# Side-chain replacements in a nanobody against fibroblast growth factor

Target, fibroblast growth factor: MLVIPLLLLLSLLDPVCPRARCPAGQTCDPRQRRDAGGRGGVYEHLGGAPRRRKLYCATKYHLQIHPSGKIDGTLEEHNPLSIMEITAVEVGVVAIKGLFSGRYLAMNEKGRLYASEVFNKECEFVERILELGYNTYASRYHSTELPQPSGGGSKRRASTEKLWYVSINGKGRPRRGFKTRSTDKASLFLPRLLGNKDHEMVRRLRDSRASHQHLHHSSHRGERRRRRHRVRKGQDQQPEDSADF

Starting nanobody, numbered sequentially along its chain: QVQLVESGGGVVQTGDSLMLSCTVSGHTLDNIVLGWFRQTPRKQREFVAAILLSVDATIYGNSVKGRFTVSRDNAKNMVYLRMNSLKPEDTAVYFCAVDRRDFDRLRYPETYDYWGQGTQVTVSS

Here is the predicted structure of the unmutated complex.
């Protein structure tokens, strides 16, 4: 009976969430919706503001995302490159963006971690909260396919794939995804809340961005947005134009 | 190949303490989960405790929490289950088990790939 364990794995890896069906006498499960904002469940942060965290590995490094696109770990307690915005893509699936680098954590088909300027499917990670208090982050789309055992349809649980985890080894470097295991300390993370020094760094970043935008766009802003009146989508219906946040 | 041997079982009185050992061969105590389960004659295997050995994080079954503890000795490649304040309902065959695959359901016996043969614990009234 492989269906039950495989179904659980597929539900974590399958982004397709059926449209909510509410037969008489049943409550719709919000976790079945793709990024529907998990109303009323344990996933209430879905569709809300990004969580700001530092990802502390059990190897004692904080994950950092460099502007160059490099991924590694740092032992520094208060490093701006370790400040992440974690956004729910759907139930149990997140995107991890370096707040200061502006880049998304990603894993490619060869299991190498990299940072992408543009969000793509390789930026999607299955976030699992282990009963033992650690989180793991597995590539949503890349894994090692396991051969099915002969006669392995027995009662014993069998996985059809080995997941690839975000990791930082004891030297502060990531491992290739295919070399990772969820039980290895290199794959175990504690999402830490920001402390006072981290909040100060974020505040300075916000102030710098506000000042920079004023200097560069004070005279051009109206001109660029009105030239030719091409429908720059954001003219009429984009209230989330960058100036709002 | 991972192999497991339990030891330390026996007959004890209500309120006594007993320590079980699980000797692990073929793997170091670093990147595995080790679980303890017990089985009574009339019931399915019950989760007792587990340890994630890479970070020494532990969980316990509700019926044993506060009475049982898991510890380890890396030099001997052993994991221990110390059982205090034993009750007649703790009478069972105790098994240690190991999971080496990527896994997160530690309370479920089907999660574990390697099992010992078990050791009997009998708690008299």
């Amino acid at each position: 009976m492989l269906v039950i364990p495989l179904l659980l794995l597929l539900s974590l890896l399958d982004p397709v969430c059926p449209r909510a069906r509410c037969p008489a006498g049943q409550t719709c499960d919000p976790r079945q919706r793709r990024d529907a904002g998990g109303r009323g469940g344990v996933y209430e942060h879905l569709g809300g503001a990004p969580r700001r965290r530092k990802l502390y590995c059990a190897t004692k490094y904080h994950l950092q995302i460099h502007p160059s696109g490099k991924i590694d770990g740092t032992l520094e307690e208060h490093n701006p490159l370790s400040i992440m915005e974690i956004t729910a893509v759907e139930v149990g699936v997140v995107a991890i963006k370096g707040l200061f680098s502006g880049r998304y954590l990603a894993m490619n088909e060869k299991g190498r971690l990299y940072a992408s300027e543009v969000f793509n499917k390789e930026c999607e990670f299955v976030e699992r909260i282990l009963e033992l208090g650690y989180n793991t982050y597995a590539s949503r789309y890349h894994s090692t396919e396991l051969p099915q055992p002969s006669g392995g349809g027995s009662k014993r649980r069998a996985s059809t794939e080995k997941l690839w985890y975000v990791s930082i080894n004891g030297k502060g470097r990531p491992r290739r995804g295919f070399k990772t295991r969820s039980t290895d300390k290199a794959s175990l993370f504690l999402p830490r809340l920001l402390g006072n020094k981290d909040h100060e760094m974020v505040r300075r970043l916000r102030d710098s961005r506000a000042s920079h935008q004023h200097l560069h766009h004070s005279s051009h802003r109206g001109e660029r947005r009105r030239r030719r009146h091409r429908v720059r989508k954001g003219q009429d219906q984009q209230p989330e134009d960058s100036a709002d946040f | 190949q991972v192999q497991l041997v339990e030891s330390g079982g026996g007959v004890v009185q209500t309120g006594d303490s007993l320590m079980l050992s699980c000797t692990v061969s073929g793997h170091t105590l670093d990147n595995i989960v080790l679980g303890w389960f017990r089985q009574t004659p009339r019931k399915q295997r019950e989760f007792v405790a587990a340890i994630l050995l890479s970070v020494d994080a532990t969980i316990y079954g509700n019926s044993v929490k506060g009475r049982f503890t898991v510890s380890r000795d890396n030099a001997k490649n052993m994991v221990y289950l110390r059982m205090n304040s034993l009750k007649p309902e703790d009478t069972a065959v105790y098994f240690c088990a190991v999971d080496r695959r990527d896994f997160d359901r530690l309370r479920y016996p089907e999660t574990y790939d390697y099992w010992g043969q078990g050791t009997q614990v009998t708690v008299s009234s």

All structures and binding outcomes here are computed predictions, with no measurements behind them.

## Ser54Asp, Phe103Trp and Asp113Phe

These binder replacements amounted to a large downgrade in predicted binding. Ser54 and Phe103 had hydrogen-bonded to target Thr183 and Ser182, respectively, while Asp113 had formed a salt bridge with target Arg156. Phenylalanine cannot preserve that charge pair, but the variant could not be placed reliably, so the cause remained open.

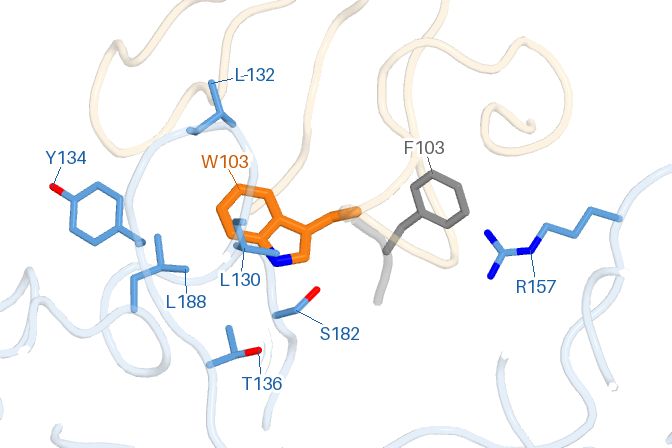
Phe103Trp near target Leu130, Leu132 and Ser182, with the old side chain gray, the new one orange and target residues blue. Each close-up shows one of several predicted models, with close polar atoms joined by dashes; the description keeps to bonds found in a majority of the models.

## Ser54Asp and Ala57Pro

In the modelled complex, this pair sharply reduced affinity. Binder Ser54 had hydrogen-bonded to the backbone of target Thr183, and Ala57 had rested against target Leu132. No dependable binding mode emerged. Aspartate lacks serine's hydroxyl donor and proline restricts the backbone, so either might have disturbed the binder's CDR2 loop.

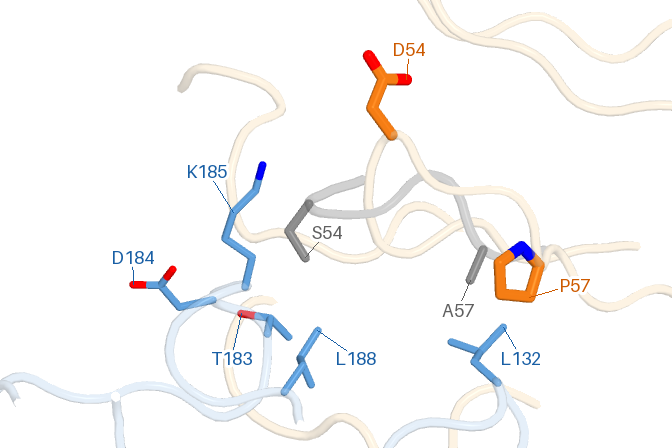
Ser54Asp and Ala57Pro with target Leu132, Thr183 and Lys185.

## Ile32Leu and Val55Leu

These leucines were predicted to weaken binding. Binder Ile32 had made no stable contact, whereas Val55 had nestled against target Tyr134 and Leu188. The longer leucine may have crowded that hydrophobic patch, although the variant's placement was too uncertain to show it.

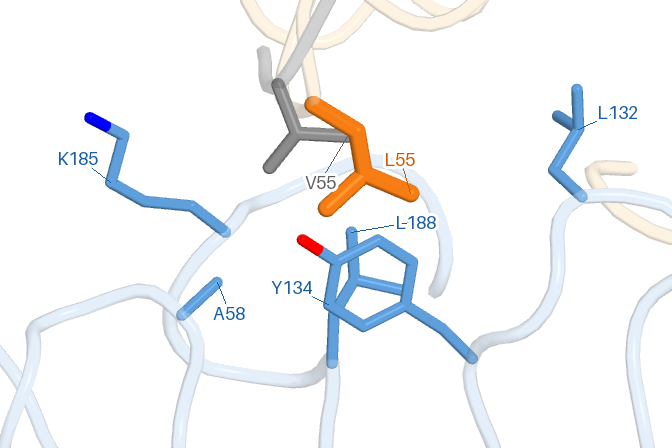
Val55Leu beside target Tyr134 and Leu188.

## Thr58Ala, Arg100Glu and Thr111Arg

In predicted binding, this variant was probably indistinguishable from the starting design, which was retained. Binder position 58 still grazed target Leu132, and position 111 still had no regular partner. Position 100 kept its hydrogen bond to target Arg181 despite the charge reversal, plausibly because that bond used the backbone.

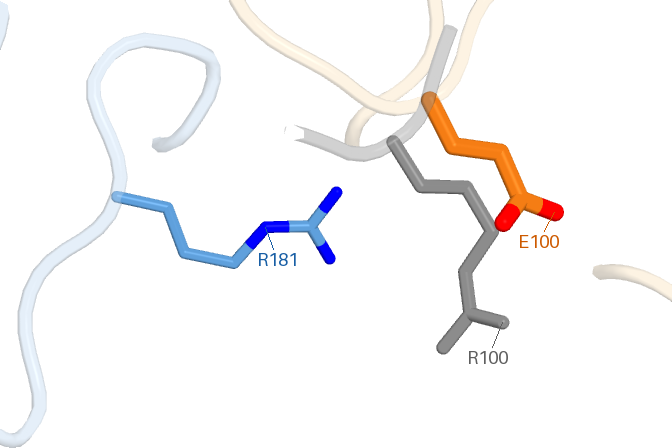
Arg100Glu beside target Arg181.

## Leu52Val, Phe103Tyr and Arg107Asp

With these replacements made, the starting design remained much the better predicted binder. Binder Leu52 had lain against target Leu132 and Thr183, and Arg107 had formed a salt bridge with target Glu131. Valine has less reach, and aspartate could repel Glu131. Without a trustworthy complex, neither effect could be separated from that of the new tyrosine.

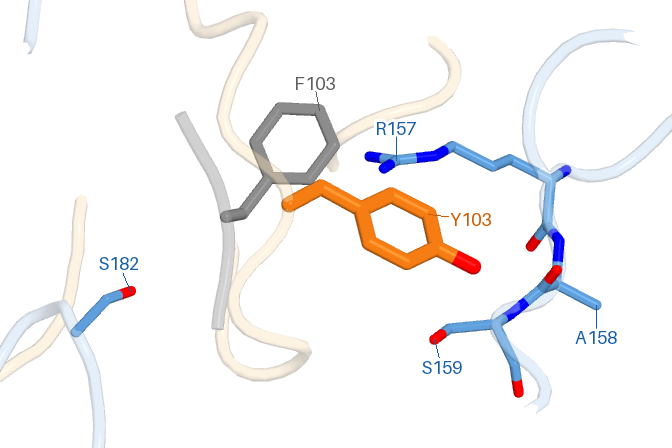
Phe103Tyr with target Arg157, Ser159 and Ser182.

## Ser54Arg, Asp102Gln and Arg105Lys

This set was a severe downgrade to computed binding and gave no reliable placement. Binder Asp102 had only brushed the target, and Arg105 had lacked a steady partner. Ser54, however, had sat against target Lys185, where a bulky, positive arginine could have caused both crowding and repulsion.

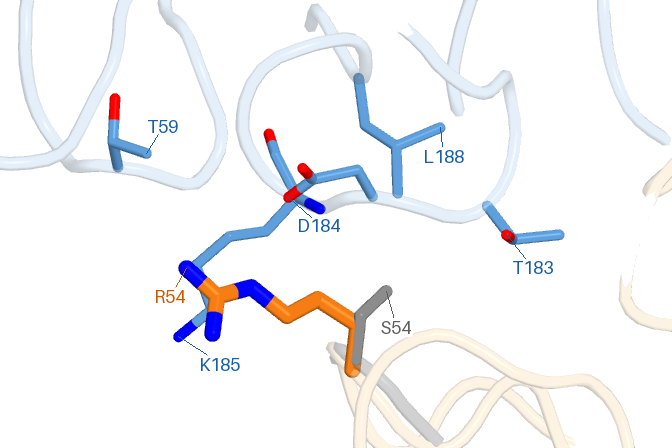
Ser54Arg near target Thr183, Asp184 and Lys185.

## Asn31Ser and Arg100Glu

For the modelled complex, this was an affinity-enhancing change, and it became the best design so far. In CDR1, binder Ser31 kept the backbone hydrogen bonds to target Arg181 and Thr183, while adding a hydrogen bond and close contact with target Asp184. Binder Glu100 still bonded to target Arg181. A small hydroxyl donor suits a carboxylate, making serine the likelier contributor, though it was not tested alone.

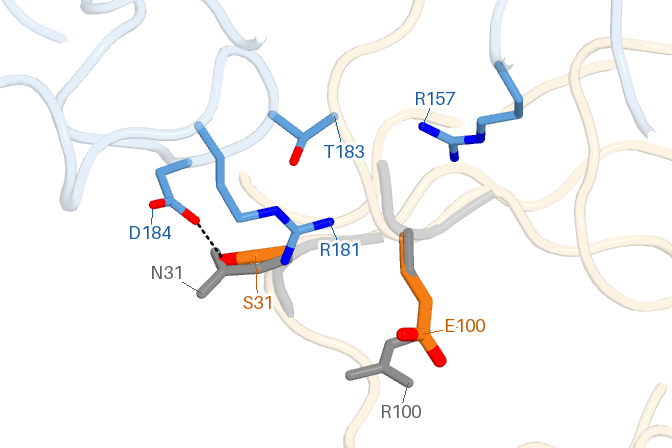
Asn31Ser and Arg100Glu with target Arg181, Thr183 and Asp184.

## Arg107Thr and Glu110Gln

These CDR3 replacements weakened predicted binding relative to the best design so far. Binder Arg107 had paired its charge with target Glu131, which the short, neutral threonine scarcely reached. Gln110 gained only glancing contact with target Arg156 and Arg157, and binder Ser31 lost its packing against target Asp184. The missing salt bridge offered the simplest explanation.

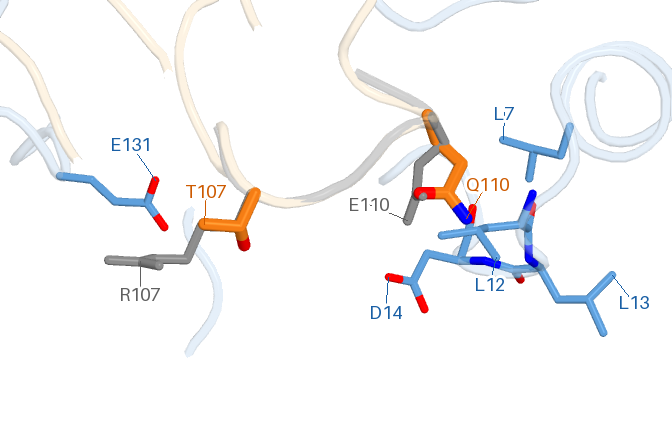
Arg107Thr and Glu110Gln with target Leu13, Asp14 and Glu131.

## Leu52Gln and Asp102Glu

This variant was predicted to bind far more loosely, and its position on the target was unresolved. In the best design so far, Leu52 touched target Leu132, Thr183 and Leu188, while Asp102 lay against target Tyr165 and hydrogen-bonded to target Ser182. Glutamine may have been too polar for the former site, or glutamate too long for the latter.

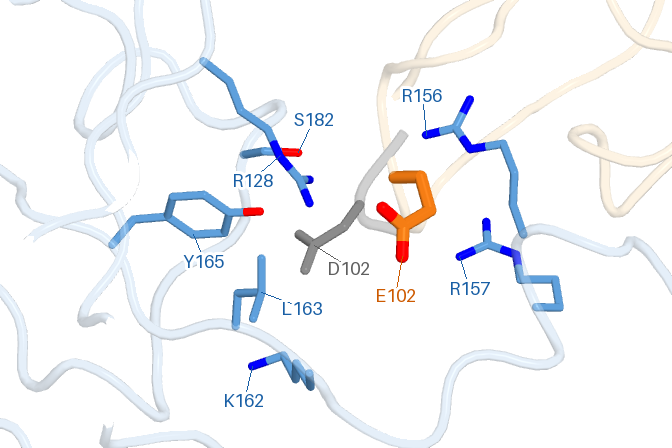
Asp102Glu near target Tyr165 and Ser182.

## Ile59Phe, Asp102Val and Phe103Tyr

Against this variant, the best design so far stayed far ahead in predicted binding. Binder Ile59 had contacted target Glu131 and Leu132, and Phe103 had by now settled against target Leu130, Leu132 and Thr183. No credible binding mode was found. Larger residues might have crowded these surfaces, and valine could not reproduce the side-chain hydrogen bonding of binder Asp102.

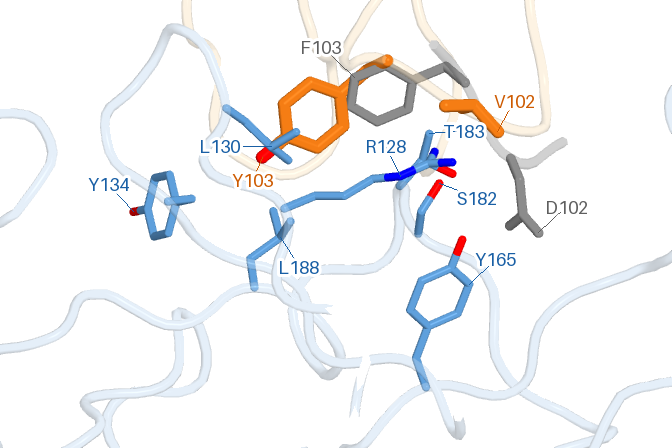
Phe103Tyr and Asp102Val with target Leu130, Tyr165 and Ser182.

## Ser31Ala, Thr58Ser and Arg107His

The prediction here was a large downgrade to binding, with no dependable complex. Alanine removed the binder hydroxyl facing target Asp184, while histidine, shorter than arginine and mostly neutral, was unlikely to sustain the salt bridge to target Glu131. Either loss seemed more consequential than replacing binder Thr58, which had only skimmed target Leu132.

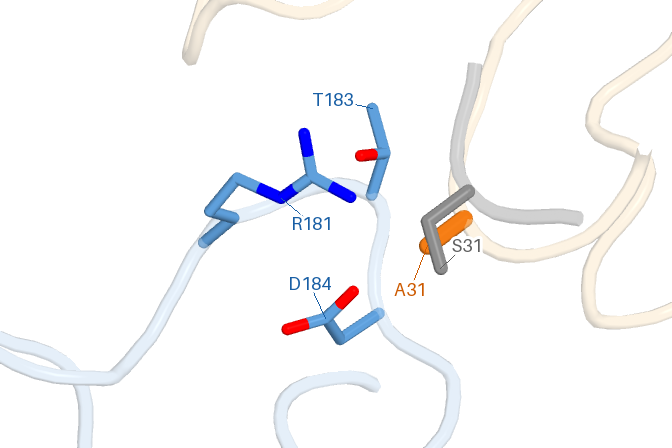
Ser31Ala beside target Arg181, Thr183 and Asp184.

## Phe103His and Arg105Trp

This pair weakened modelled binding, and the nanobody shifted on the target. Binder His103 merely brushed target Ser182, giving up phenylalanine's contacts with target Leu130, Leu132 and Thr183. Trp105 removed a like-charge encounter with target Arg33 but found no lasting contact. Lost packing may have outweighed the electrostatic relief.

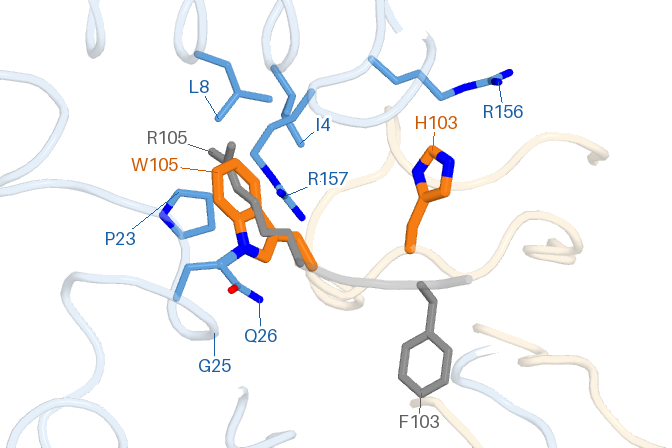
Phe103His and Arg105Trp with target Gln26, Arg156 and Arg157.

## Val33Ile and Arg101Phe

These replacements reduced the computed affinity of the complex. Binder position 33 lost a faint contact with target Thr183. Position 101 exchanged its like-charge contact with target Arg157 for a backbone hydrogen bond to target Ser182, and binder Asp104 gained contact with target Arg128. These mostly favorable-looking changes did not explain the result.

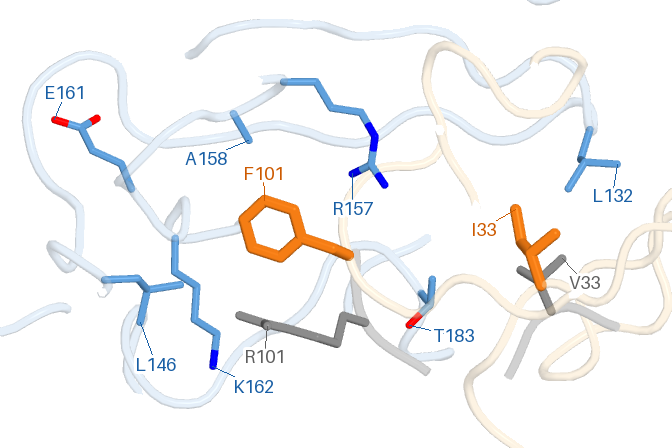
Arg101Phe and Val33Ile with target Leu146, Arg157 and Thr183.

## Glu100Lys, Arg101Lys and Thr111Ala

Much looser binding was predicted for this variant, which could not be positioned with confidence. Binder Glu100 had bonded through the backbone to target Arg181, while Arg101 and Thr111 had lain near target Arg157. Lysines might have been repelled here, but position 100 had earlier tolerated arginine, so charge alone was an incomplete explanation.

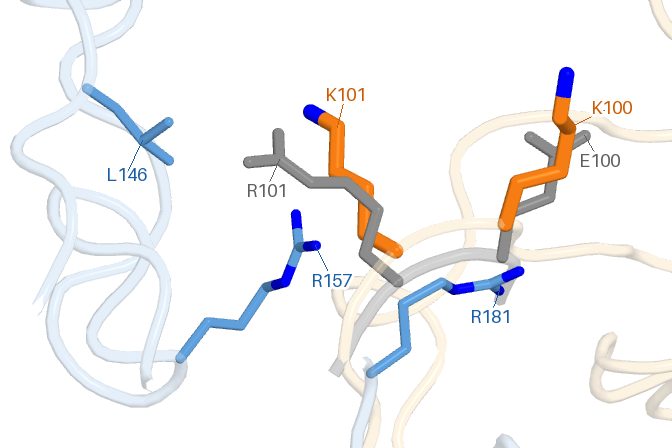
Glu100Lys and Arg101Lys near target Leu146, Arg157 and Arg181.

## Val55Leu, Asp104Ile and Glu110Met

These replacements left the best design so far as the stronger predicted binder by a wide margin. Neither Asp104 nor Glu110 had held a steady contact in that design, whereas Val55 had fitted against target Tyr134 and Leu188. Leucine at 55 again accompanied an uncertain placement, suggesting, without proving, that the site preferred valine.

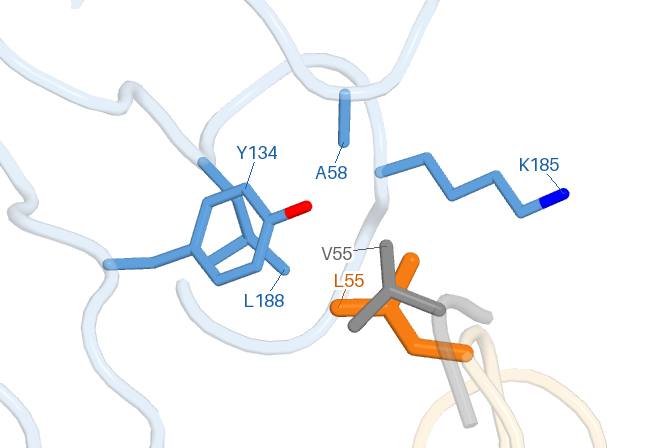
Val55Leu with target Ala58, Tyr134, Lys185 and Leu188.

## Ala57Lys, Arg101Asn and Phe103Ala

This combination was a large upgrade to predicted binding and became the best design so far. The nanobody shifted, and binder Asn101 formed a backbone-to-backbone hydrogen bond with target Ser182, leaving behind the like-charge contact with target Arg157. Ala103 tucked against target Ser182 and Thr183, with a backbone hydrogen bond to the former. Lys57 maintained contact with target Leu132.

Elsewhere, binder Glu100 gained a backbone hydrogen bond to target Thr183, and Asp104 reached target Leu130. Binder Ser31 lost its hydrogen bond to target Asp184, and Leu52 parted from target Leu188. Smaller side chains may have let CDR3 approach the target backbone more closely, although no replacement was isolated.

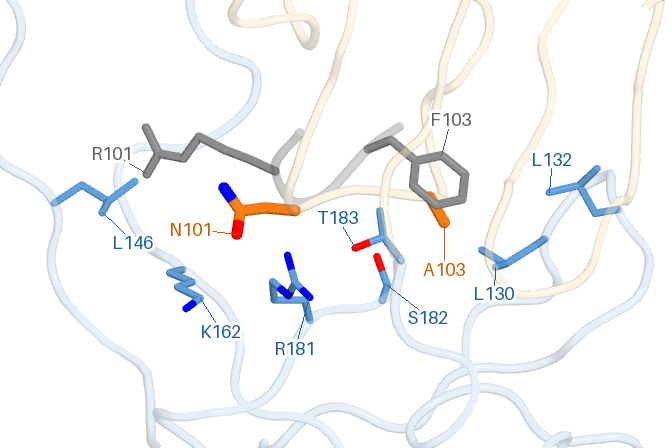
Phe103Ala and Arg101Asn with target Leu130, Ser182 and Thr183.

## Thr58Ala and Leu106Met

In the computed complex, this pair enhanced affinity, and both replacements were kept. Binder position 58 still grazed target Leu132, and Met106 rested against that residue as leucine had. Flexible methionine may have fitted it better, but the unchanged contacts did not establish a reason.

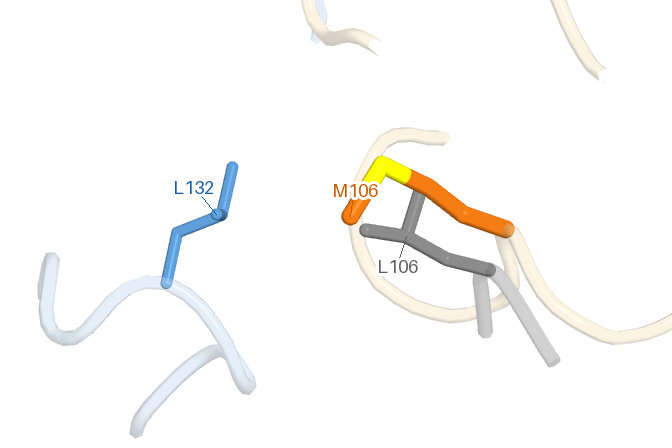
Leu106Met beside target Leu132.

## The design with Asn31Ser, Ala57Lys, Thr58Ala, Arg100Glu, Arg101Asn, Phe103Ala and Leu106Met

The best design overall carried these replacements, had a confidently modelled interface and was predicted to bind far better than the starting nanobody.

Final sequence: QVQLVESGGGVVQTGDSLMLSCTVSGHTLDSIVLGWFRQTPRKQREFVAAILLSVDKAIYGNSVKGRFTVSRDNAKNMVYLRMNSLKPEDTAVYFCAVDENDADRMRYPETYDYWGQGTQVTVSS

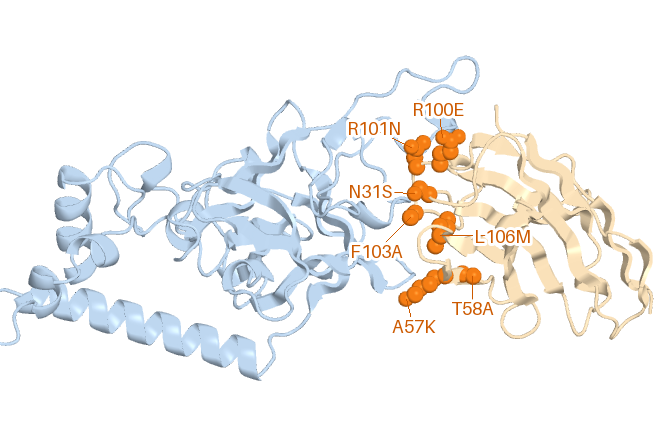
The final complex, with the target pale blue, the binder pale orange and side chains that differ from the start as orange spheres.

## What the predictions favored

Along target Arg181 to Lys185, the predictions favored backbone hydrogen bonding and mostly compact side chains. Binder Ser31, Ser54, Asn101 and Ala103 served this stretch, together with the backbone of Glu100. Every variant replacing Ser54 or Asp102 fared much worse, and those with tryptophan, tyrosine or histidine at 103 also lost ground.

Around target Leu132, the predictions favored nonpolar contact from binder Leu52, Ile59 and Met106, with lysine accepted at 57. Compact Val55 covered target Tyr134 and Leu188. Nearby, complementary charges paired binder Arg107 with target Glu131, and binder Asp104 with target Arg128.

Because replacements always came in groups, each preference remained an inference. Within that limit, the predictions argued against a shorter or polar residue at binder position 52, a charge at 54, leucine at 55 and loss of arginine at 107. They favored keeping these contacts while placing small side chains at 101 and 103.